Substitutions in a nanobody designed against Amblyomma selenoprotein W 2a

The target was putative selenoprotein W 2a from Amblyomma.

Target sequence: MRLRPRFEDLKRRILAKVPHATVTGATGRTRSFEVEINGVAVYSKLKNDRFPNFEEVVTRVLEASEGKPVQPVTGTQ

Starting nanobody sequence: QVKLEESGGGSVQAGGSLRLSCAASGHISSDYAIGWFRQVPGKEREGVARIRWDDGSTWYADSVRDRFTISQDNAKNTVYLQMNSLKLEDTAIYYCTLYRAGGVTILLGNAVWGQGTQVTVSS

Backbone model:
């Protein structure tokens, strides 16, 4: 599935910057790439029809880990 | 907003069984799953099992496959984790959470986690 390699890439990037994050990816029938941080939706591939910019996702995760409000991801790749 | 409540933890000898419950109060959208995570102090949380609300499809971590069974009771709005053949390494605080089954979920140490339910396995 094309989503699995992208999930693993994003997970690797997140853990490189925020090593104590818990990053879980879905298995099953959904063919979307929906990103949530601490329960807050930050990106929807279903709505954008594009993958999110992964470095922006990492930035939002890092900011949230520092106690800042969870912000959306607006960039695509 | 859905609220989740964990229960069923306790102490058991290795080889024993426990059943955890995760009761949801509220509507669960079809794209969501309820999953169990566990955490040993000083270690990262890890996913254990999950079940999709819409079709009941399941996933299990390799470390628990064939020993744990996740199930749902839609009439009670509850998910169960039947844990059999428990091992010392299964000792942890167990949490249930709602997340998108097909998505990427990032949970940080400053996320609001419930109290969880402690499972302690002794020899």
């Amino acid at each position: 599935m094309r989503l699995r390699p992208r999930f693993e890439d994003l997970k690797r990037r997140i853990l490189a910057k925020v090593p104590h994050a818990t990053v879980t990816g879905a298995t099953g029938r959904t063919r979307s790439f929906e990103v949530e941080i601490n329960g807050v939706a930050v990106y929807s591939k279903l709505k954008n029809d594009r993958f999110p910019n992964f470095e922006e996702v990492v930035t939002r995760v890092l900011e949230a880990s520092e106690g800042k409000p969870v912000q959306p991801v607006t960039g695509t790749q | 907003q859905v609220k989740l409540e964990e229960s069923g933890g306790g102490s058991v000898q290795a080889g024993g069984s426990l059943r955890l419950s995760c009761a949801a109060s509220g509507h669960i959208s079809s794209d969501y799953a309820i999953g169990w995570f566990r955490q040993v102090p000083g270690k990262e949380r890890e996913g254990v099992a999950r079940i999709r609300w819409d079709d009941g499809s399941t996933w299990y971590a390799d470390s628990v496959r064939d020993r744990f069974t996740i199930s749902q009771d839609n009439a009670k709005n509850t998910v169960y984790l039947q844990m059999n053949s428990l091992k010392l390494e299964d000792t942890a605080i167990y949490y249930c959470t709602l997340y998108r089954a097909g998505g990427v979920t990032i949970l940080l140490g400053n996320a609001v986690w419930g109290q969880g339910t402690q499972v302690t396995v002794s020899s």

All structures and outcomes here were computed, with binding judged from the predicted quality of the interface and never measured.

The first candidate combined Asp55Glu in the binder's CDR2 with Asn110Val and Ala111Gly in CDR3 (numbered sequentially along each chain). With these included, the binder was predicted to underperform its parent, the starting design. Asn110 had hydrogen-bonded to the target's Asn38 and Ala64 backbone, and Ala111 had rested against Asn38, while Asp55 had no stable contact. Valine lacks the amide and glycine the methyl group, so either might have mattered, but the candidate could not be placed reliably on the target and no single substitution could be blamed.

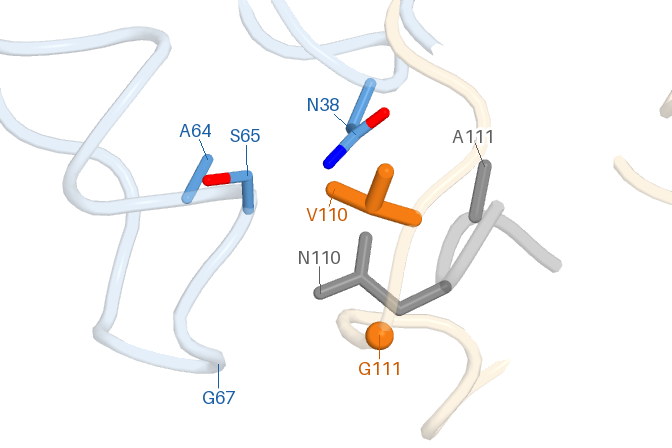
Asn110Val and Ala111Gly, with old side chains in gray, new ones in orange, and target residues Asn38, Ala64, Ser65 and Gly67 in blue. Here and below, any dashes link polar atoms that lie close in one sampled model; the text follows the consensus of the predictions, so the two can differ.

Next came Ala101His with Leu107Gln, both in CDR3. Relative to the parent, predicted affinity was lowered. Ala101 had only grazed target Ala26 and Thr27, and Leu107 had paired backbone to backbone with target Thr22. Glutamine could in principle keep that pairing, and without a trustworthy model of the complex the cause remained unclear.

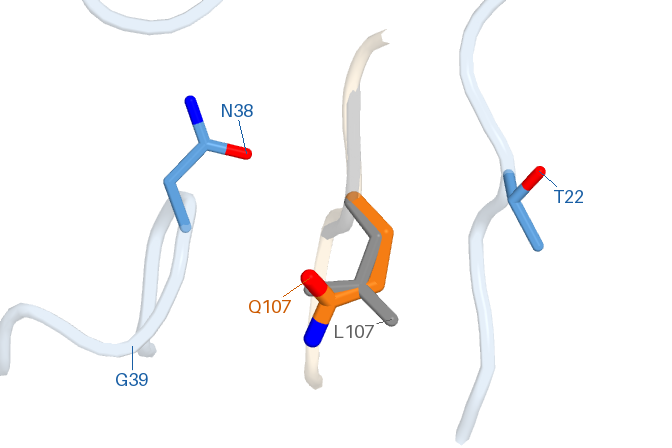
Leu107Gln beside target Thr22, Asn38 and Gly39.

Tyr32Arg, in CDR1, was predicted to enhance affinity compared with the parent. The tyrosine had made no lasting contact, whereas the arginine formed a salt bridge with Glu36 on a target strand. A long, positive side chain suits an accessible carboxylate, and this probably explained the gain. Elsewhere, binder Val112 settled against target Asn38 and Trp113 against target Thr22, while Leu108 stopped packing against Asn38 and Asn110 lost its hydrogen bonds. This candidate became the parent.

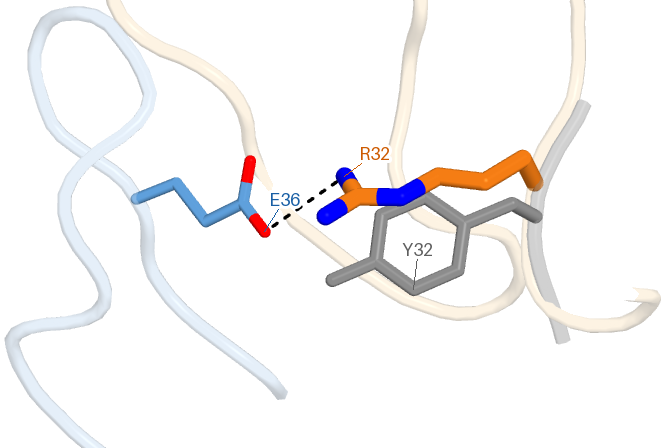
Tyr32Arg with target Glu36.

In predicted binding, the CDR3 variant Thr105Ser was improved. Both residues paired through the backbone with target Thr24, so the differences lay nearby: binder Gly102 gained backbone pairing with target Glu34, and Val104 reached target Leu10. Removing threonine's methyl group may have let this stretch of the loop lie more comfortably along the target's strands. Ser105 was carried forward.

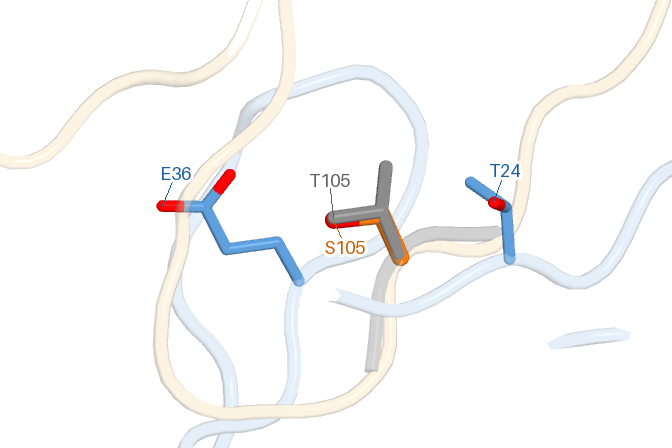
Thr105Ser with target Thr24 and Glu36.

The candidate carrying Tyr99Leu, Leu108Ile and Gly109Asp, all in CDR3, behaved in the calculation as an improved binder. Leu99 kept the tyrosine's contact with target Thr24 but not with Gly25. Ile108 still lay against the target's helical Val61 and Ser65 and bonded through its backbone to Asn38, while exchanging Ala21 and Ala64 for His20. Asp109 added a backbone hydrogen bond to target Asn38, where glycine had made no steady contact, although Gly102 lost its pairing with target Ala26. The credit could not be divided among the three substitutions, and all passed into the new parent.

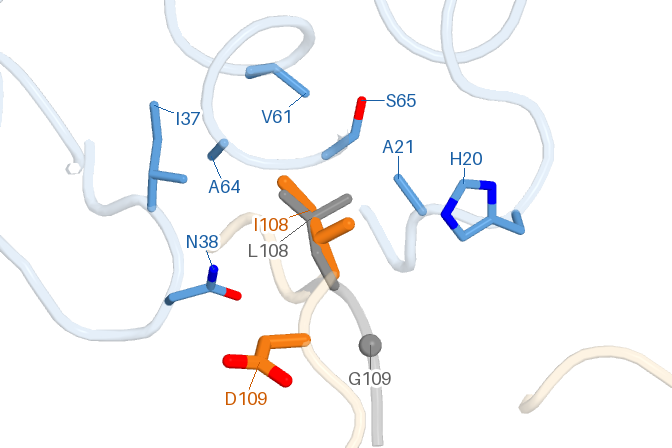
Leu108Ile and Gly109Asp among target His20, Ala21, Asn38, Val61, Ala64 and Ser65.

According to the prediction, Arg32Ser made the binder worse at holding the target. The salt bridge to target Glu36 disappeared, and the short, neutral serine found no partner. Since neither tyrosine nor serine matched arginine at this CDR1 position, its charge and reach seemed to be what counted. Arg32 stayed.

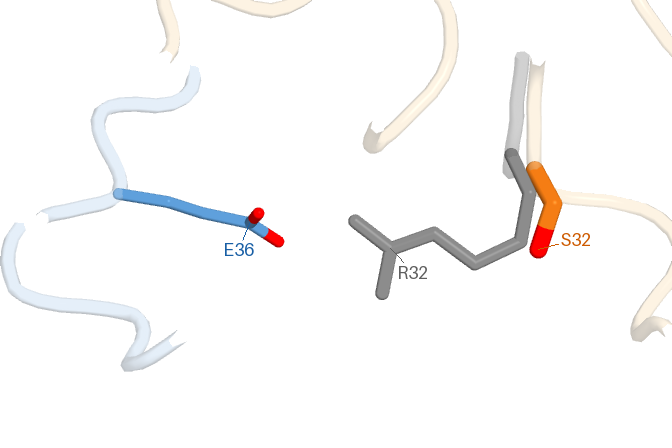
The binder's Arg32Ser with target Glu36.

With Leu107Tyr in CDR3, the binder was expected to fall short of the parent. The backbone pairing with target Thr22 survived. Binder Arg52 moved away from the like charge of target Arg29 to lie against Thr27 and Gly28, and Gly102 recovered its pairing with target Ala26. These changes looked favorable, so the contacts did not explain the result. The tyrosine was not kept.

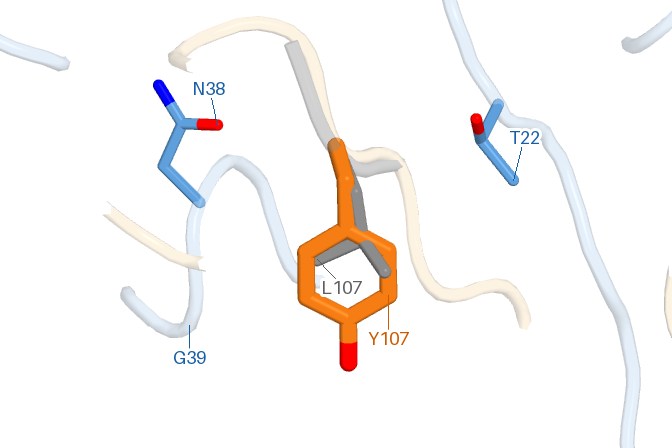
Leu107Tyr beside target Thr22, Asn38 and Gly39.

The next candidate carried Ile108Asp in CDR3. Its computed affinity was far below the parent's. Aspartate kept the backbone bond to target Asn38 and the contact with Ser65, and added hydrogen bonds to both, but gave up the packing against His20 and Val61. Its neighbors rearranged too: binder Asn110 bonded to the target backbone at Ala64 and Ser65, and Ala111 met target Asn38 as Asp109 and Val112 let go of it. The new polar contacts apparently could not repay the cost of putting a carboxylate where a hydrophobic side chain had covered Val61. The parent retained Ile108.

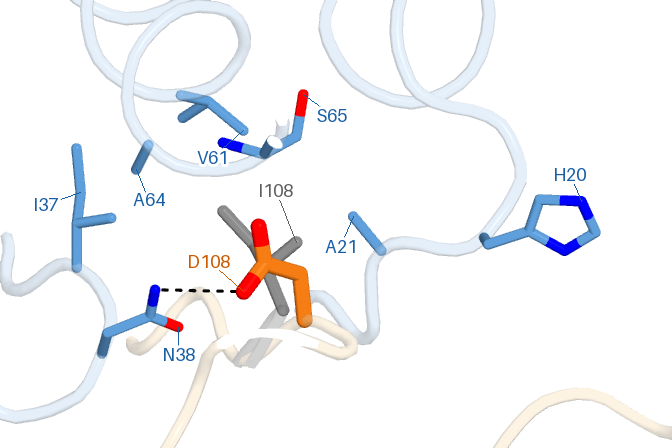
Ile108Asp among target His20, Asn38, Val61, Ala64 and Ser65.

Together, the CDR3 substitutions Leu99Val, Ile106Ser and Ile108Val were predicted to reduce affinity sharply compared with the parent. No convincing bound arrangement emerged. In the parent, Ile106 sat in a hydrophobic cluster of target Ile14, Val23, Ile37 and Val61, with its backbone paired to Glu36 and Asn38. A small, polar serine would fill that site poorly and was the natural suspect, but the two valines also shortened side chains that touched the target. None of the three was kept.

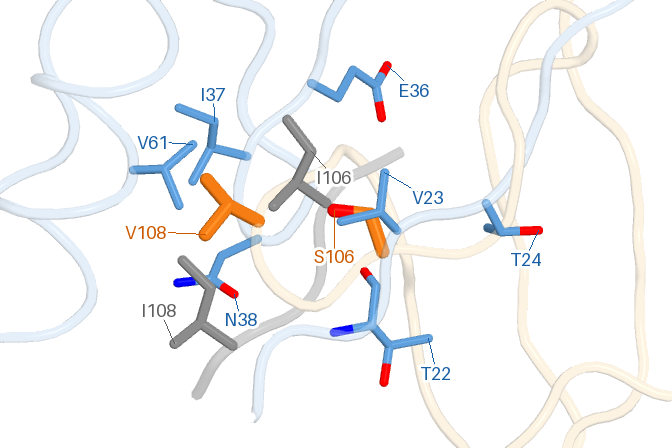
Ile106Ser and Ile108Val, superimposed on the parent's pose, with target Val23, Glu36, Ile37, Asn38 and Val61.

As for modelled binding, the Ser105Ile variant was severely impaired. Isoleucine kept the backbone pairing with target Thr24 and added side-chain contact with Thr24 and Glu36, while binder Leu99 lost its own contact with Thr24. Serine had now outperformed both threonine and isoleucine, which suggested that a beta-branched side chain crowded this part of CDR3, even when it touched more of the target. Ser105 remained.

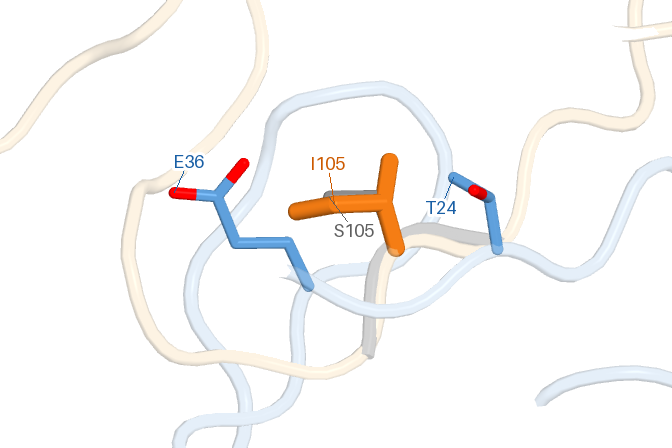
Ser105Ile with target Thr24 and Glu36.

Variant Gly103Pro behaved in the prediction as a badly compromised binder relative to the parent. This CDR3 glycine had paired with the backbone of target Ala26. Proline has no amide hydrogen to donate and restricts the backbone's angles, either of which could have disrupted the pairing, though there was no dependable structure to show it. The glycine was retained.

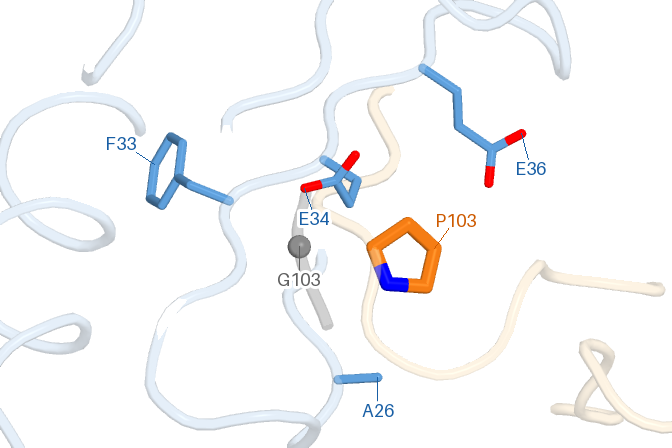
Gly103Pro with target Ala26, Phe33, Glu34 and Glu36.

By the calculation, Ile106Lys with Leu107Tyr made the binder far worse than the parent at holding the target. Its position on the target was left uncertain. Leu107Tyr alone had done less harm and had kept its backbone pairing, so the additional damage pointed to Lys106, which would have brought a charge into the hydrophobic cluster around target Val23 and Ile37. The parent was unchanged.

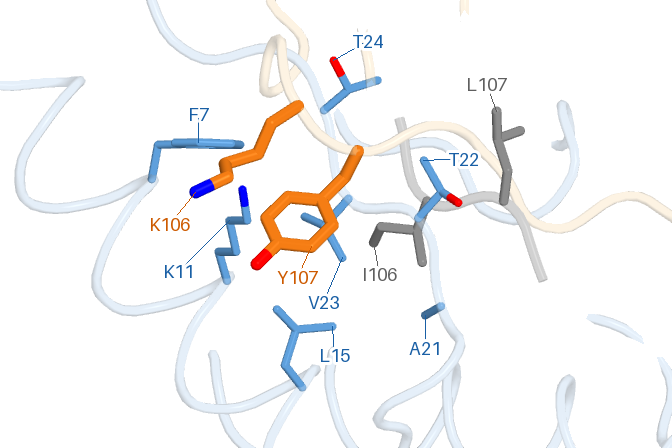
Ile106Lys and Leu107Tyr, superimposed on the parent's pose, with target Phe7, Lys11, Leu15, Thr22 and Val23.

As long as it carried Gly103Ala, the binder was predicted to underperform the parent. Alanine preserved the pairing with target Ala26 and touched Glu34, but neighboring Gly102 lost its backbone hydrogen bond to the target's Ser32. Taken with the proline result, this suggested that the loop needed glycine's small size or conformational freedom here, and that even a methyl group disturbed it. Gly103 stayed.

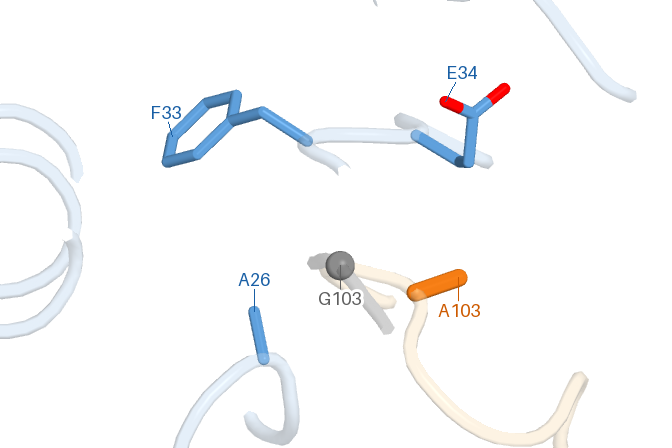
Gly103Ala with target Ala26, Phe33 and Glu34.

Another candidate paired Asp54Gln in CDR2 with Gly102Met in CDR3. Relative to the parent, its predicted affinity was lower. Asp54 had only brushed target Arg29, and glutamine made no persistent contact. Met102 touched target Thr30 but lost the glycine's backbone bonds to target Ser32 and Glu34. Binder Arg100 also lost its salt bridge with Glu34, although Arg52 was no longer close to the positive Arg29. The lost bonds made methionine the likelier cause, but it was never tested alone. Neither substitution was adopted.

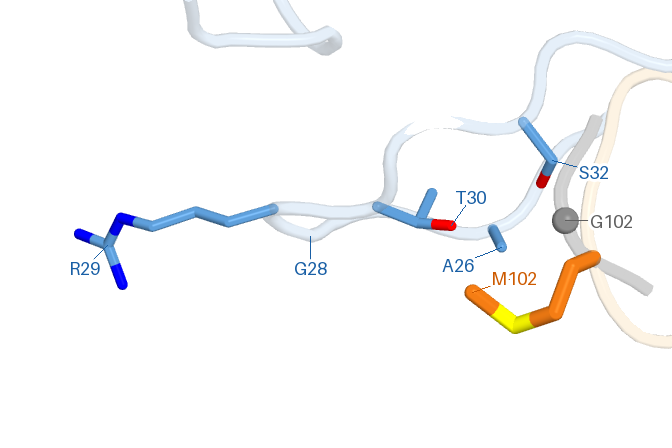
Gly102Met with target Ala26, Gly28, Arg29, Thr30 and Ser32.

Leu107His with Asn110Glu, both in CDR3, was predicted to enhance affinity greatly compared with the parent. His107 paired with the backbone of target Thr22 just as leucine had, and neither residue at position 110 held a stable contact. The visible changes were in CDR2, where Arg50 met target Thr24, and Arg52 left target Arg29 to rest against Thr27 and Gly28. Yet the same Arg52 shift had accompanied the unfavorable Leu107Tyr, so the contacts did not readily explain so large a gain or show which substitution produced it. Both were carried forward.

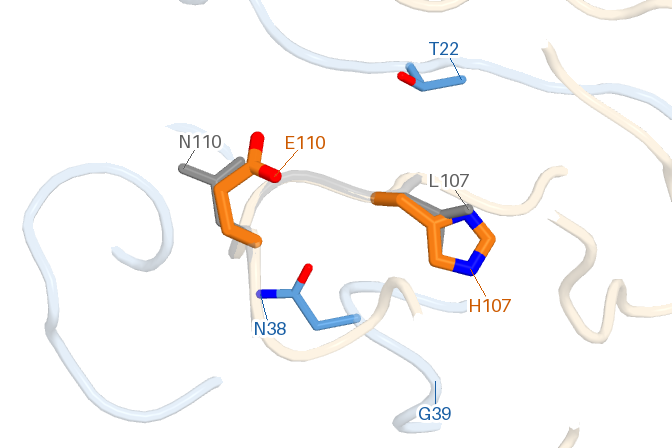
Leu107His and Asn110Glu with target Thr22, Asn38 and Gly39.

In computed binding, the Ile106Tyr variant was greatly impaired relative to this new parent. Isoleucine had fitted among target Ile14, Val23, Ile37 and Val61, whereas the tyrosine candidate gave no reliable complex. Its ring and hydroxyl were probably too bulky and polar for the site. Together with the candidates containing serine and lysine there, this pointed to a preference for a medium-sized aliphatic side chain, and Ile106 was kept.

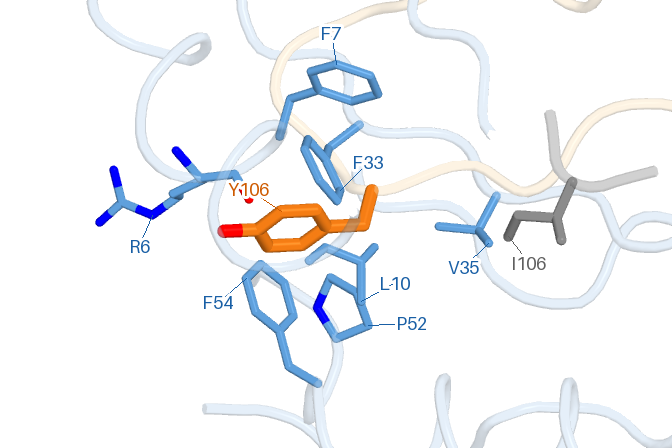
Ile106Tyr, superimposed on the parent's pose, with target Phe7, Leu10, Phe33, Val35 and Phe54.

The best design overall was therefore the candidate that introduced Leu107His and Asn110Glu, having inherited Tyr32Arg, Tyr99Leu, Thr105Ser, Leu108Ile and Gly109Asp. It was predicted to bind far better than the starting design, and its interface was modelled with confidence.

Final nanobody sequence: QVKLEESGGGSVQAGGSLRLSCAASGHISSDRAIGWFRQVPGKEREGVARIRWDDGSTWYADSVRDRFTISQDNAKNTVYLQMNSLKLEDTAIYYCTLLRAGGVSIHIDEAVWGQGTQVTVSS

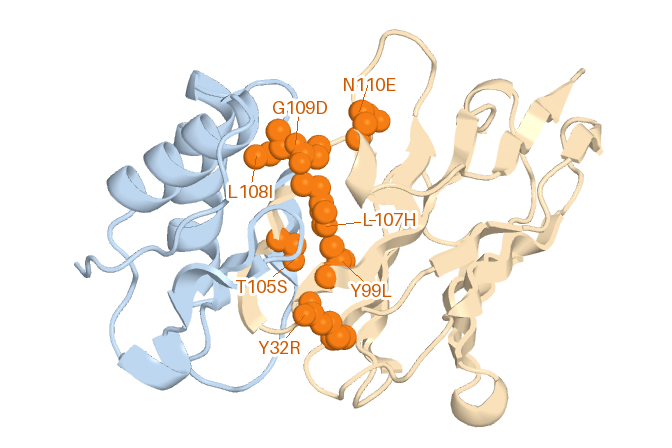
The whole final complex, with the target in pale blue, the binder in pale orange, and side chains that differ from the start as orange spheres.

What the predictions favored against this target was an extended CDR3, with binder residues 102 to 109 hydrogen-bonding through their backbone along the target's Thr22 to Thr27 and Ser32 to Asn38 segments. Alternating aliphatic side chains anchored that stretch: Val104 against target Phe7 and Phe33, Ile106 in the cluster around target Val23 and Ile37, and Ile108 against target His20, Val61 and Ser65. Small residues were preferred alongside them, namely glycine at 103, probably glycine at 102, and serine at 105. His107 and Glu110 were favored as a pair, for reasons that remained unclear.

Around this core, the favored design met the target's acidic strand with positive charge, Arg32 at Glu36 and Arg100 at Glu34, while binder Phe37, Arg50, Leu99 and Trp113 covered target Thr22 and Thr24. The predictions argued against removing Arg32, putting polar, charged or aromatic residues at 106, placing aspartate at 108 or tyrosine at 107, and adding bulk or rigidity at 102, 103 and 105. Extra contacts were no guarantee of a predicted gain, particularly when they came at the expense of a hydrophobic anchor or the close fit of the backbone.